Researcher: Which surface of the target does this antibody Fv cover? The target is a GIY-YIG domain-containing protein from Xenopus laevis.

Target sequence: MLKCPCGLIYVGQTIRNVKTRIKEHKNDIRNFKPGAYTDTAVARHFNTAKHTHGQLKWAVLEIVQPLNRGGNFKQKMLQREANWILKLNALAPKGLNEAWSVKCFL

Starting VH and VL sequences: VH: QVQLQESGPGLVKPSQTLSLTCTVSAYSDTTVNFLNWIRQHPGKGLEWIGYILDDILDRYNPSLKSRVTISRDTSKNQFSLKLSSVTAADTAVYYCARDPGTYGFDSWGQGTTLTVSS VL: DIQMTQSPSSLSASVGDRVTITCRASQNIGNDLAWYQQKPGKVPKPLIYSDGTLQSGVPSRFSGSGSGTDFTLTISSLQPEDVATYFCHQYDVLTSTFGAGTKLELK

Here is the predicted structure of the unmutated complex.
């Protein structure tokens, strides 16, 4: 979970080190260009609202457990992410998540 | 292994503000740390007060929300409870506990008794 | 605003009996329910979380079942050390709610 100084929330996922993913978000904010790879929902908001990358706050919401007999772990991750997005009001305009990321799970 | 310990004054007068602190050992910001306060009135059940996730997200029991604040001091691995305008009805054992996000409260402090008395 | 209705409020049983305690949520909570055991003067001890998974060190005579709104804690063969108060707990990021508890005593 990410939070900006104005209180908007973004929920994302990673299978990598969470601190590495946070550094990537901060780099996207620092190097933001409209239409470029760095033009993410989080980076765009920080630049539009004139927030600096040092003002980004974050916390871990859940460590998703793998399925014991395999199954679709990617699907499980997406479902958990969608549930957090809804519970935390992270959908635009109340948050920074885009509606397309959750439609298949509603 | 996360360990929690409550500390507080033991006795508070009516109308004052209760202030409790929970010290969290072995804290990691890469794990899930919903830090909760729970109380138990004498001879009664458990009442959830609220939680904090780092300094980012908080939620409170609606019946207490107007009187309660939970805050965190990241420099000391501590979080605190403030409950304003206390009465004898606030006399209870106060626990801090961690929720790792999906498993309920997996770690509890030992509790601290607070008595509200003139 | 999730309310947890726990029953019975008290229960007496003999050693070796099968004991059943129930909780009902006011709305669907999926599997987000835990059970705790509390002995007098002690902190609550976690027993069961999620979909009936036992906490480490909990005897296998304890089991949890149910999903959605109706949940059951079962002790297959009551032992003297199982005399305690048992609580169910709904753990949602928005709110957290306990049942009123079930006091279990020996006959």
């Amino acid at each position: 979970m990410l939070k900006c100084p104005c209180g908007l929330i973004y929920v994302g996922q990673t299978i990598r080190n969470v601190k590495t993913r946070i550094k990537e978000h901060k780099n996207d904010i620092r190097n933001f260009k409209p239409g470029a790879y760095t033009d993410t929902a989080v980076a765009r908001h920080f630049n539009t609202a004139k927030h600096t990358h040092g003002q980004l706050k974050w916390a871990v919401l859940e460590i998703v457990q793998p399925l014991n007999r395999g199954g679709n772990f990617k699907q499980k991750m997406l479902q958990r992410e969608a549930n957090w997005i809804l519970k935390l009001n992270a959908l635009a305009p109340k948050g920074l998540n885009e509606a397309w990321s959750v439609k298949c799970f509603l | 292994q996360v360990q929690l310990q409550e500390s507080g004054p033991g006795l508070v007068k009516p109308s004052q503000t209760l202030s409790l602190t929970c010290t969290v050992s072995a804290y990691s910001d890469t794990t899930v740390n919903f830090l909760n306060w729970i109380r138990q009135h004498p001879g009664k059940g458990l009442e959830w007060i609220g939680y904090i996730l780092d300094d980012i997200l908080d939620r409170y029991n609606p019946s207490l929300k107007s009187r309660v604040t939970i805050s965190r001091d990241t420099s000391k691995n501590q979080f605190s409870l403030k409950l304003s305008s206390v009465t004898a009805a606030d006399t209870a054992v106060y626990y801090c506990a961690r929720d790792p996000g999906t498993y309920g409260f997996d770690s509890w402090g030992q509790g601290t008794t607070l008595t509200v008395s003139s | 605003d999730i309310q947890m209705t726990q029953s019975p409020s008290s229960l007496s049983a003999s050693v070796g009996d099968r004991v059943t305690i129930t909780c009902r949520a006011s709305q669907n909570i999926g599997n987000d329910l835990a059970w705790y055991q509390q002995k007098p003067g002690k902190v609550p001890k976690p027993l069961i979380y999620s979909d009936g998974t036992l906490q480490s060190g909990v005897p296998s005579r304890f089991s949890g079942s149910g999903s959605g709104t109706d949940f059951t804690l079962t002790i297959s063969s009551l032992q003297p050390e199982d005399v305690a108060t048992y609580f169910c707990h709904q753990y949602d990021v928005l709110t957290s709610t306990f049942g009123a508890g079930t006091k279990l005593e020996l006959k």

Modeller: It covers strand residues Met1, Lys3 and Lys57 to Ala59, the loop from Val60 to Glu62, and helical residues Val18, Lys19, Trp84 and Lys87. VH makes most of the contacts, while VL reaches Trp84 and Lys87. Numbering is sequential along each chain. All structures and binding changes here are computational predictions, not observations.

Researcher: VL Leu94, in CDR-L3, only grazes the target's Lys87. What happens with leucine 94 to proline?

Modeller: The mutant ranks far worse than the starting design, which remains the current lead. No reliable complex emerges. Proline may distort the loop that presents VL Asp92 and Val93 to the target.

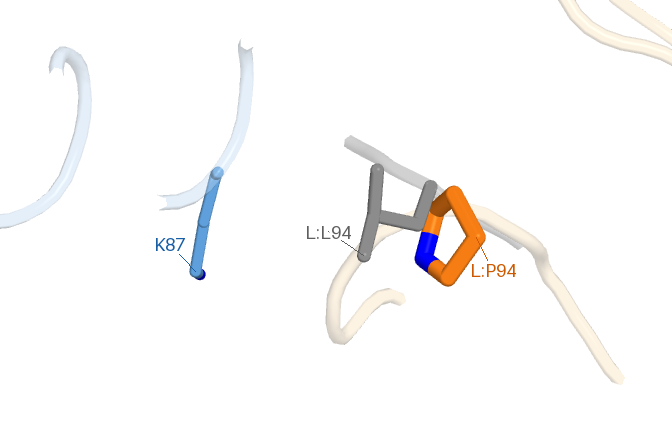
VL leucine 94 to proline is overlaid on the earlier complex near Lys87, with the old side chain gray, the new one orange and target residues blue. In every panel, a dashed line is a polar contact in that particular model; the text goes by what most predictions agree on, which may be fewer bonds.

Researcher: VH Thr102, in CDR-H3, rests against the target's Glu62. How does threonine 102 to proline fare?

Modeller: Predicted affinity is higher, and this becomes the current lead. Pro102 keeps the Glu62 contact and also lies against the target's Trp84. Its ring may suit that aromatic surface or steady the loop.

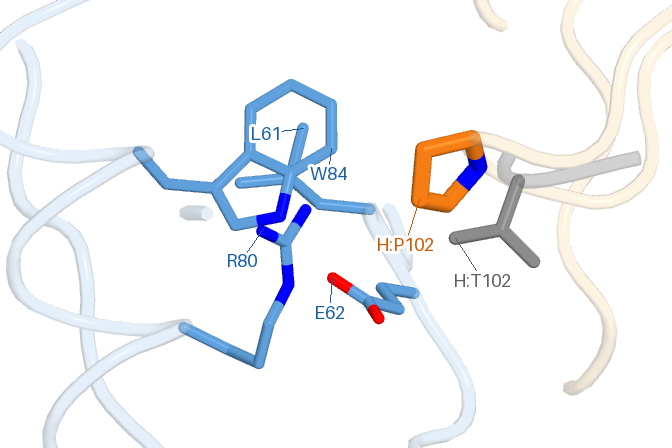
VH threonine 102 to proline is shown with target Leu61, Glu62, Arg80 and Trp84.

Researcher: Nearby, VH Pro100 has no lasting contact with the target. What about proline 100 to valine?

Modeller: Computed binding is about level, so the lead stays. Val100 makes no lasting contact either. VH Val32 loses the target's Val60 and Ile63, and VH Tyr103 loses a hydrogen bond to the Ile63 backbone, apparently at little net cost.

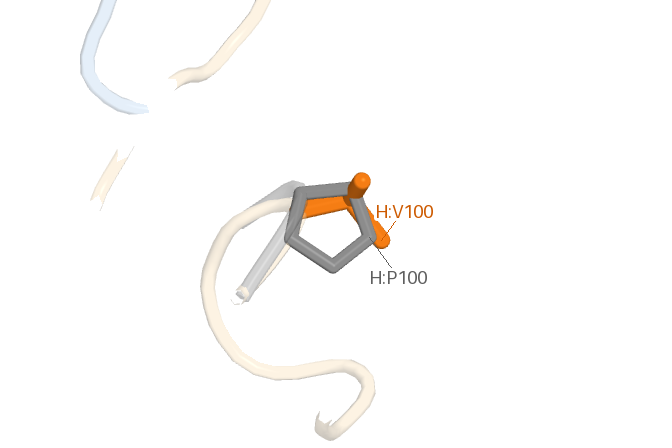
VH proline 100 to valine is shown, with no target residue close enough to draw.

Researcher: VH Thr31, in CDR-H1, brushes the target's Val60 and Ile63. And threonine 31 to serine?

Modeller: It is predicted to be tolerated, without displacing the lead. Serine still brushes Val60, so the missing methyl group probably contributes little.

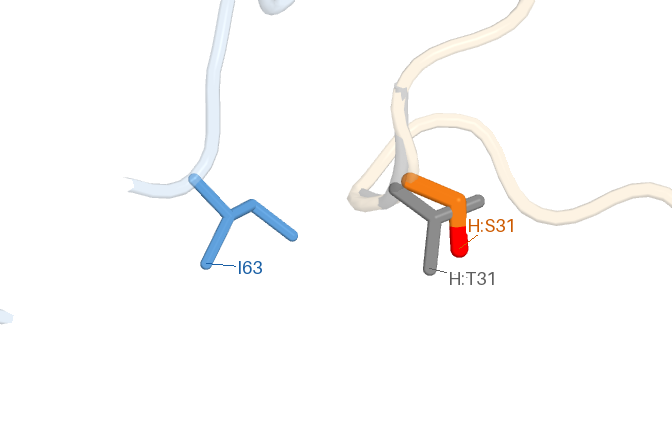
VH threonine 31 to serine is shown beside target Ile63.

Researcher: VH Arg59, in CDR-H2, lightly touches the target's Leu88. What does arginine 59 to aspartate do?

Modeller: It ranks about the same and is not kept. Asp59 has no regular target contact. VL Val93 loses the target's Trp84 and Lys87, while VL Leu94 gains Trp84 and VL Asp92 gains a backbone hydrogen bond with Lys87. Those exchanges may cancel out.

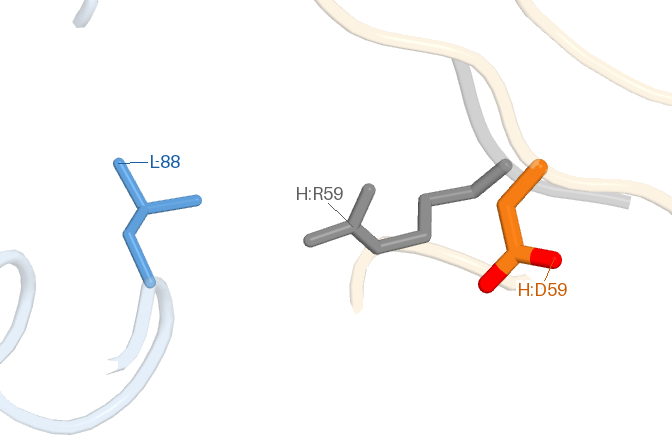
VH arginine 59 to aspartate is shown near target Leu88.

Researcher: VH Val32, in CDR-H1, sits against the target loop from Val60 to Ile63. How about valine 32 to alanine?

Modeller: This mutant outperforms the current lead in silico and takes its place. Alanine contacts only Val60 and Leu61. The spot may be tight, with a lone methyl group letting the target loop settle more comfortably than branched valine does.

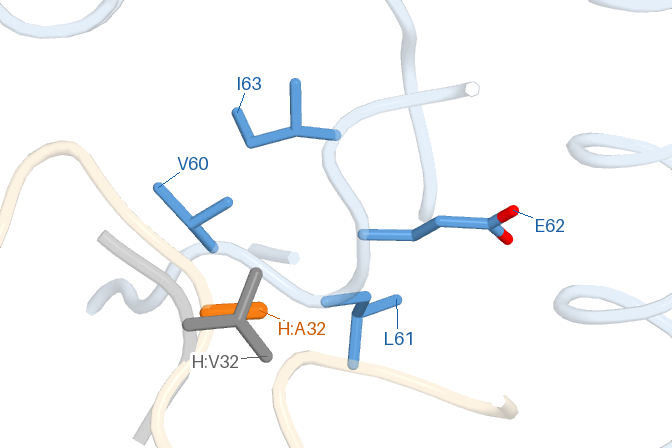
VH valine 32 to alanine is shown with target Val60, Leu61, Glu62 and Ile63.

Researcher: In the current lead, VL Asp92 of CDR-L3 makes only slight contact with the target's Lys87. What follows from aspartate 92 to lysine?

Modeller: Computed binding goes down sharply, so the lead stands. Lys92 remains near Lys87, but the Fv repositions. Despite some new contacts, VH Asp29 loses its salt bridge to the target's Lys19 and its contact with Trp58, and VH Thr30 leaves Val18. Repulsion between the lysines is a plausible cause.

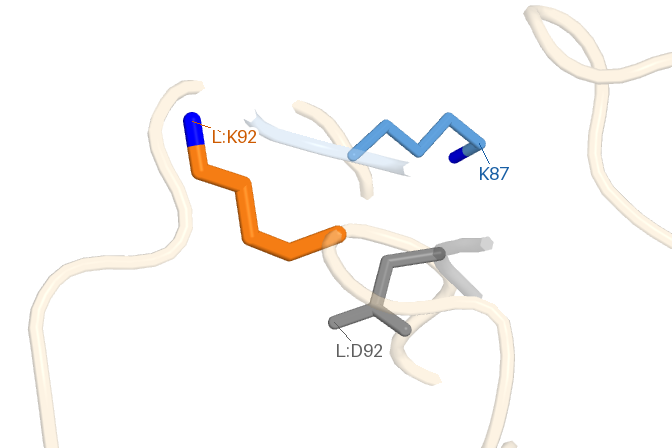
VL aspartate 92 to lysine is shown near target Lys87, with the earlier binder overlaid on the mutant complex.

Researcher: VH Leu53, in CDR-H2, leans on the target's Ala59. What about leucine 53 to isoleucine?

Modeller: Predicted affinity is essentially unchanged, and leucine stays. Isoleucine only skims Ala59 and Leu61, but similar size and hydrophobicity seem to be enough.

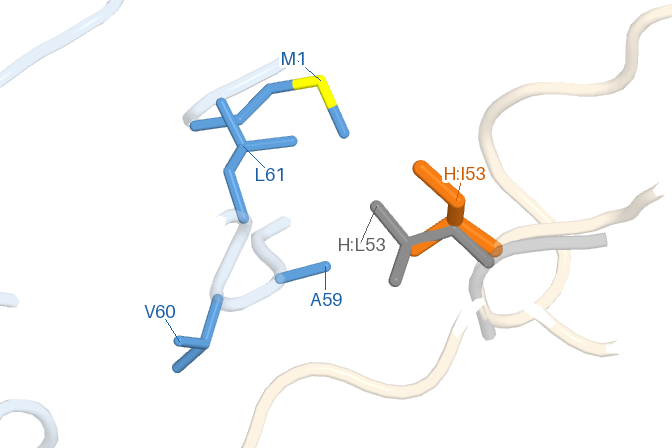
VH leucine 53 to isoleucine is shown with target Met1, Ala59, Val60 and Leu61.

Researcher: VH Ala32 now lies against the target's Val60 and Leu61. What happens with alanine 32 to histidine?

Modeller: The replacement is predicted to be severely damaging and is dropped. The mutant has no dependable docking arrangement. Alanine ranks above valine and far above histidine, which suggests there is little room here.

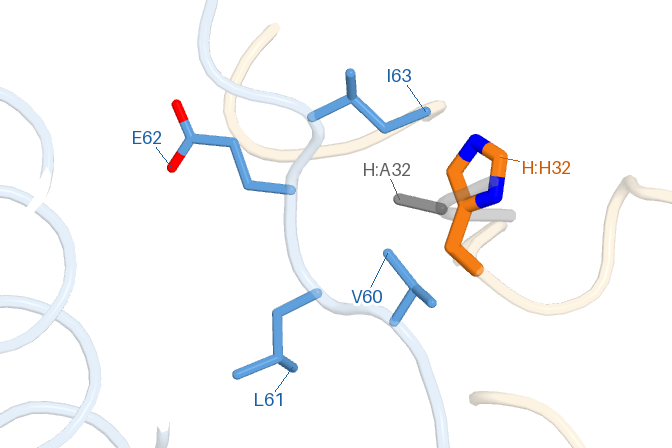
VH alanine 32 to histidine is shown with target Val60, Leu61, Glu62 and Ile63.

Researcher: VH Leu53 contacts the target's Ala59, and VH Gly101, in CDR-H3, grazes Leu61. How do leucine 53 to isoleucine and glycine 101 to threonine fare together?

Modeller: The pair ranks far worse, leaving the lead in place. The Fv docks differently, with Ile53 skimming the target's Met1 and Leu88 and Thr101 making no lasting contact. VH Asp29 and Thr30 lose Lys19, Trp58 and Val18 contacts. Since Ile53 alone is tolerated, the likely cause is Thr101, by itself or in combination. The loop may need glycine's small size or backbone freedom.

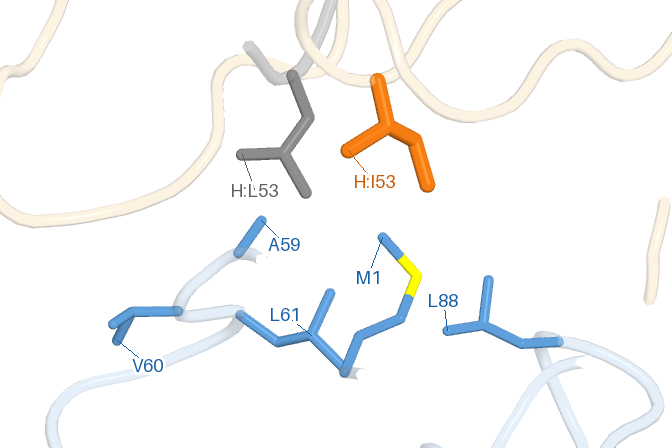
VH leucine 53 to isoleucine is shown with target Met1, Ala59, Val60, Leu61 and Leu88.

Researcher: VH Pro102 touches the target's Glu62 and Trp84. And proline 102 to aspartate?

Modeller: There is no clear change in computed binding, so proline stays. Aspartate keeps the Trp84 contact and forms salt bridges with the target's Arg80 and Lys87. Among other rearrangements, VH Leu57 loses Met1 and VH Tyr103 loses its bond to the Ile63 backbone. Favorable charge pairing may offset those losses and the missing ring, so aspartate seems to suit the site in a different way.

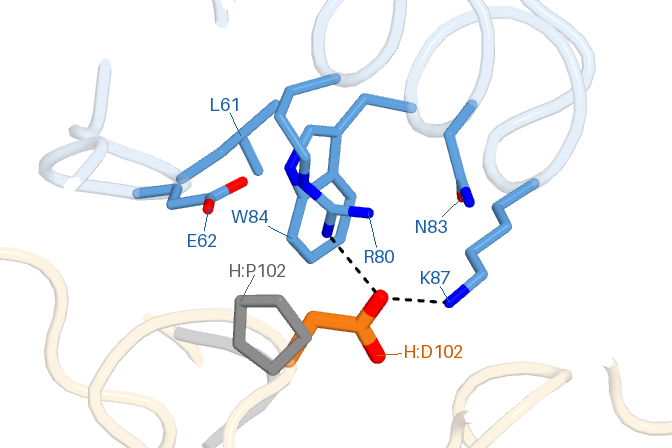
VH proline 102 to aspartate is shown with target Leu61, Glu62, Arg80, Asn83, Trp84 and Lys87.

Researcher: VL Asp32, in CDR-L1, forms a salt bridge with the target's Lys87. What does aspartate 32 to isoleucine do?

Modeller: Predicted affinity is much lower, and the mutant is set aside. Isoleucine cannot pair with Lys87 and only brushes Arg80. VH Asp29 and Thr30 also lose contacts with the target's Lys19, Trp58 and Val18. The charge pair may help hold the whole Fv in position.

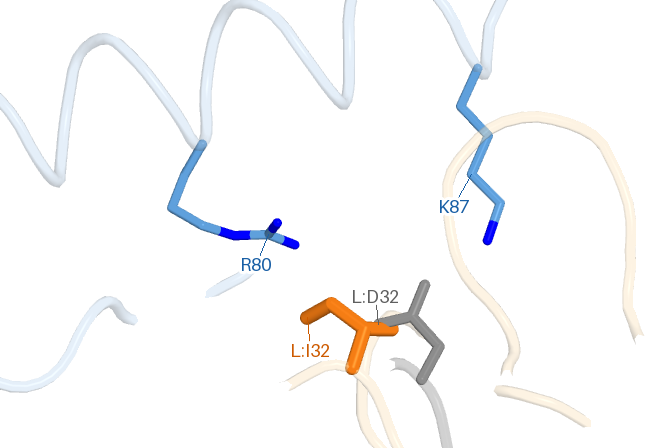
VL aspartate 32 to isoleucine is shown with target Arg80 and Lys87.

Researcher: Starting from the same salt bridge to Lys87, what about VL aspartate 32 to glutamate?

Modeller: That is predicted to be tolerated, with no gain to carry forward. Glutamate preserves the salt bridge, suggesting that charge matters more here than exact length.

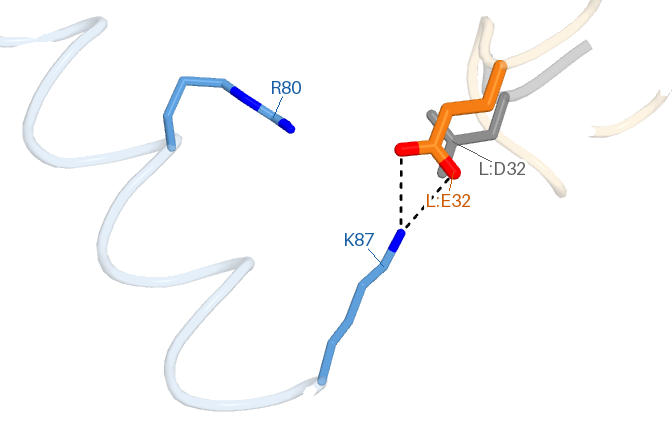
VL aspartate 32 to glutamate is shown with target Arg80 and Lys87.

Researcher: VH Leu53 rests on the target's Ala59, while VL Asp51, in CDR-L2, has no regular target contact. What comes of VH leucine 53 to aspartate with VL aspartate 51 to alanine?

Modeller: The mutant underperforms badly in silico, and the lead holds. No convincing complex is predicted. Placing a charge against nonpolar Ala59 could be costly, but neither replacement appears alone, so their effects cannot be separated.

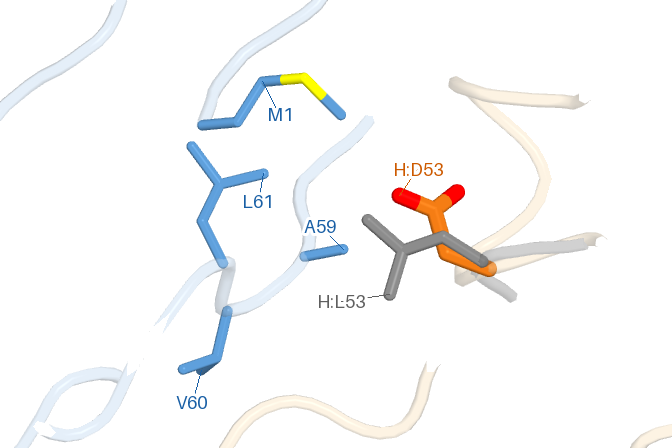
VH leucine 53 to aspartate is overlaid on the earlier complex with target Met1, Ala59, Val60 and Leu61.

Researcher: VH Ser28, in CDR-H1, makes no lasting target contact. VH Tyr103, in CDR-H3, lies against the target's Glu62 and hydrogen bonds to it and to the Ile63 backbone. How about serine 28 to aspartate with tyrosine 103 to lysine?

Modeller: Together they are predicted to be advantageous, and both enter the current lead. Asp28 has no lasting contact, Lys103 merely grazes the target's Ile63 and Gln65, and VH Asp29 loses Trp58. The contacts do not explain the gain. Longer-range attraction, perhaps Asp28 toward Lys19 or Lys103 toward Glu62, is possible, but neither replacement can be credited alone.

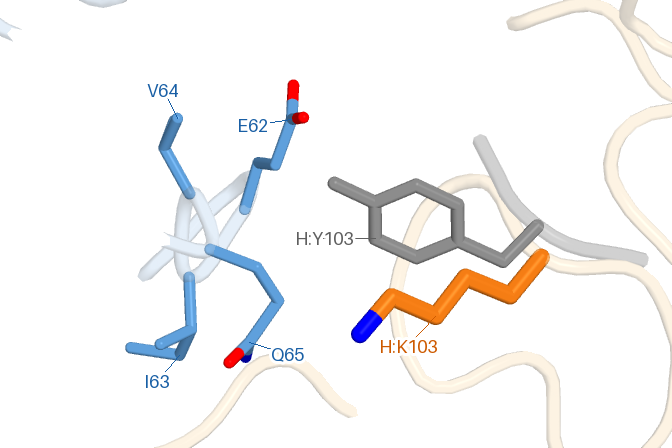
VH tyrosine 103 to lysine is shown with target Glu62, Ile63, Val64 and Gln65.

Researcher: VH Asp29, in CDR-H1, forms a salt bridge with the target's Lys19. What happens with aspartate 29 to tyrosine?

Modeller: Computed binding goes down, so aspartate stays. Tyrosine finds no steady partner, and the salt bridge between VL Asp92 and the target's Lys87 also disappears. An added contact between VH Ile56 and Lys3 apparently cannot make up for the lost charge pairing.

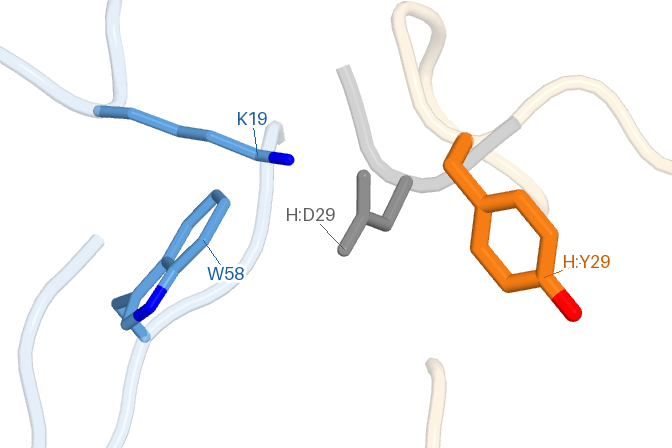
VH aspartate 29 to tyrosine is shown with target Lys19 and Trp58.

Researcher: VH Ile56, in CDR-H2, nestles against the target's Met1, Lys57 and Trp58, with a backbone hydrogen bond to Lys3. What about isoleucine 56 to aspartate?

Modeller: It ranks far worse and is not adopted. Aspartate forms a salt bridge with Lys3, but the Fv moves, separating VH Asp29 from the target's Lys19 and VH Thr30 from Val18. The new bridge and new backbone bonds to Val60 seem a poor substitute for hydrophobic contact with the strands.

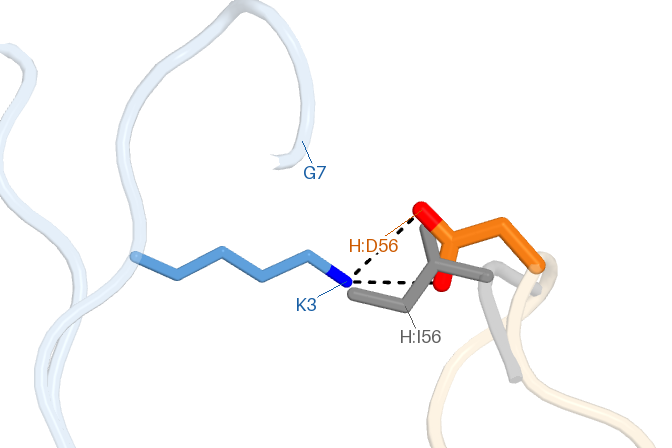
VH isoleucine 56 to aspartate is shown with target Lys3 and Gly7, with the earlier binder overlaid on the mutant complex.

Researcher: With VH Ile56 making those same strand contacts, how does isoleucine 56 to glycine fare?

Modeller: Predicted affinity is far lower, so the lead is unchanged. The Fv cannot be placed reliably. Glycine removes the side chain and may loosen the loop. Together with the aspartate result, this points to a need for nonpolar bulk.

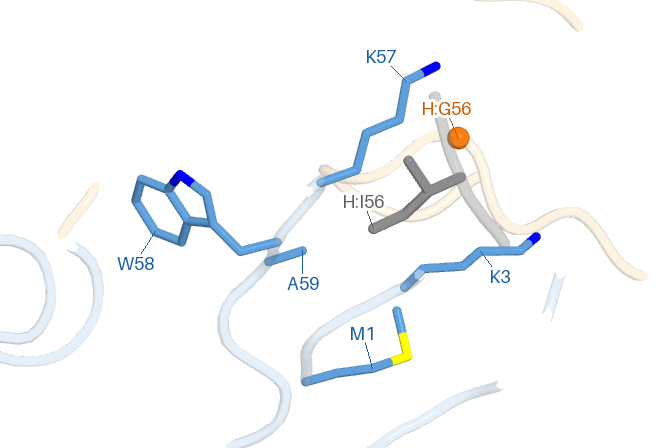
VH isoleucine 56 to glycine is overlaid on the earlier complex with target Met1, Lys3, Lys57, Trp58 and Ala59.

Researcher: Which design comes out best overall?

Modeller: The one carrying serine 28 to aspartate, valine 32 to alanine, threonine 102 to proline and tyrosine 103 to lysine, all in VH. It ranks far better than the start, and its interface is predicted with confidence.

Final sequences: VH: QVQLQESGPGLVKPSQTLSLTCTVSAYDDTTANFLNWIRQHPGKGLEWIGYILDDILDRYNPSLKSRVTISRDTSKNQFSLKLSSVTAADTAVYYCARDPGPKGFDSWGQGTTLTVSS VL: DIQMTQSPSSLSASVGDRVTITCRASQNIGNDLAWYQQKPGKVPKPLIYSDGTLQSGVPSRFSGSGSGTDFTLTISSLQPEDVATYFCHQYDVLTSTFGAGTKLELK

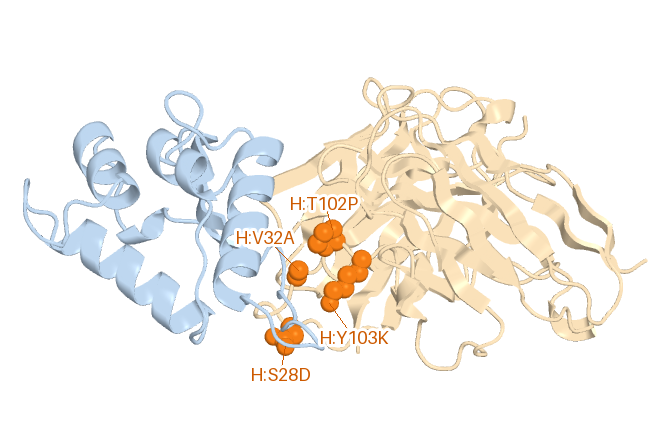
The final complex shows the target in pale blue, the binder in pale orange and side chains that differ from the start as orange spheres.

Researcher: So what does this target want from a binder?

Modeller: The predictions favor a hydrophobic center flanked by acidic residues. VH Ile56 supplies nonpolar bulk against the target's Met1, Lys57 and Trp58, and leucine or isoleucine suits VH 53 near Ala59. VH 32 is best kept small against Val60 and Leu61. Proline suits VH 102 beside Glu62 and Trp84, with aspartate a comparable option. The final model also has VH Thr30 on Val18 and Lys19, Phe34 on Leu61 and Trp84, and Leu57 on Met1 and Leu88, though no mutant probes them.

Around that center, the predictions favor acids facing the target's lysines: VH Asp29 at Lys19, and VL Asp92 and an aspartate or glutamate at VL 32 near Lys87. VH Asp55 pairs with Lys57 but is untested, and VH Asp28 and Lys103 are supported only as a pair. The predictions argue against removing or reversing the charges facing Lys19 and Lys87, crowding VH 32, putting aspartate or glycine at VH 56, placing proline at VL 94 and, less certainly, enlarging VH Gly101.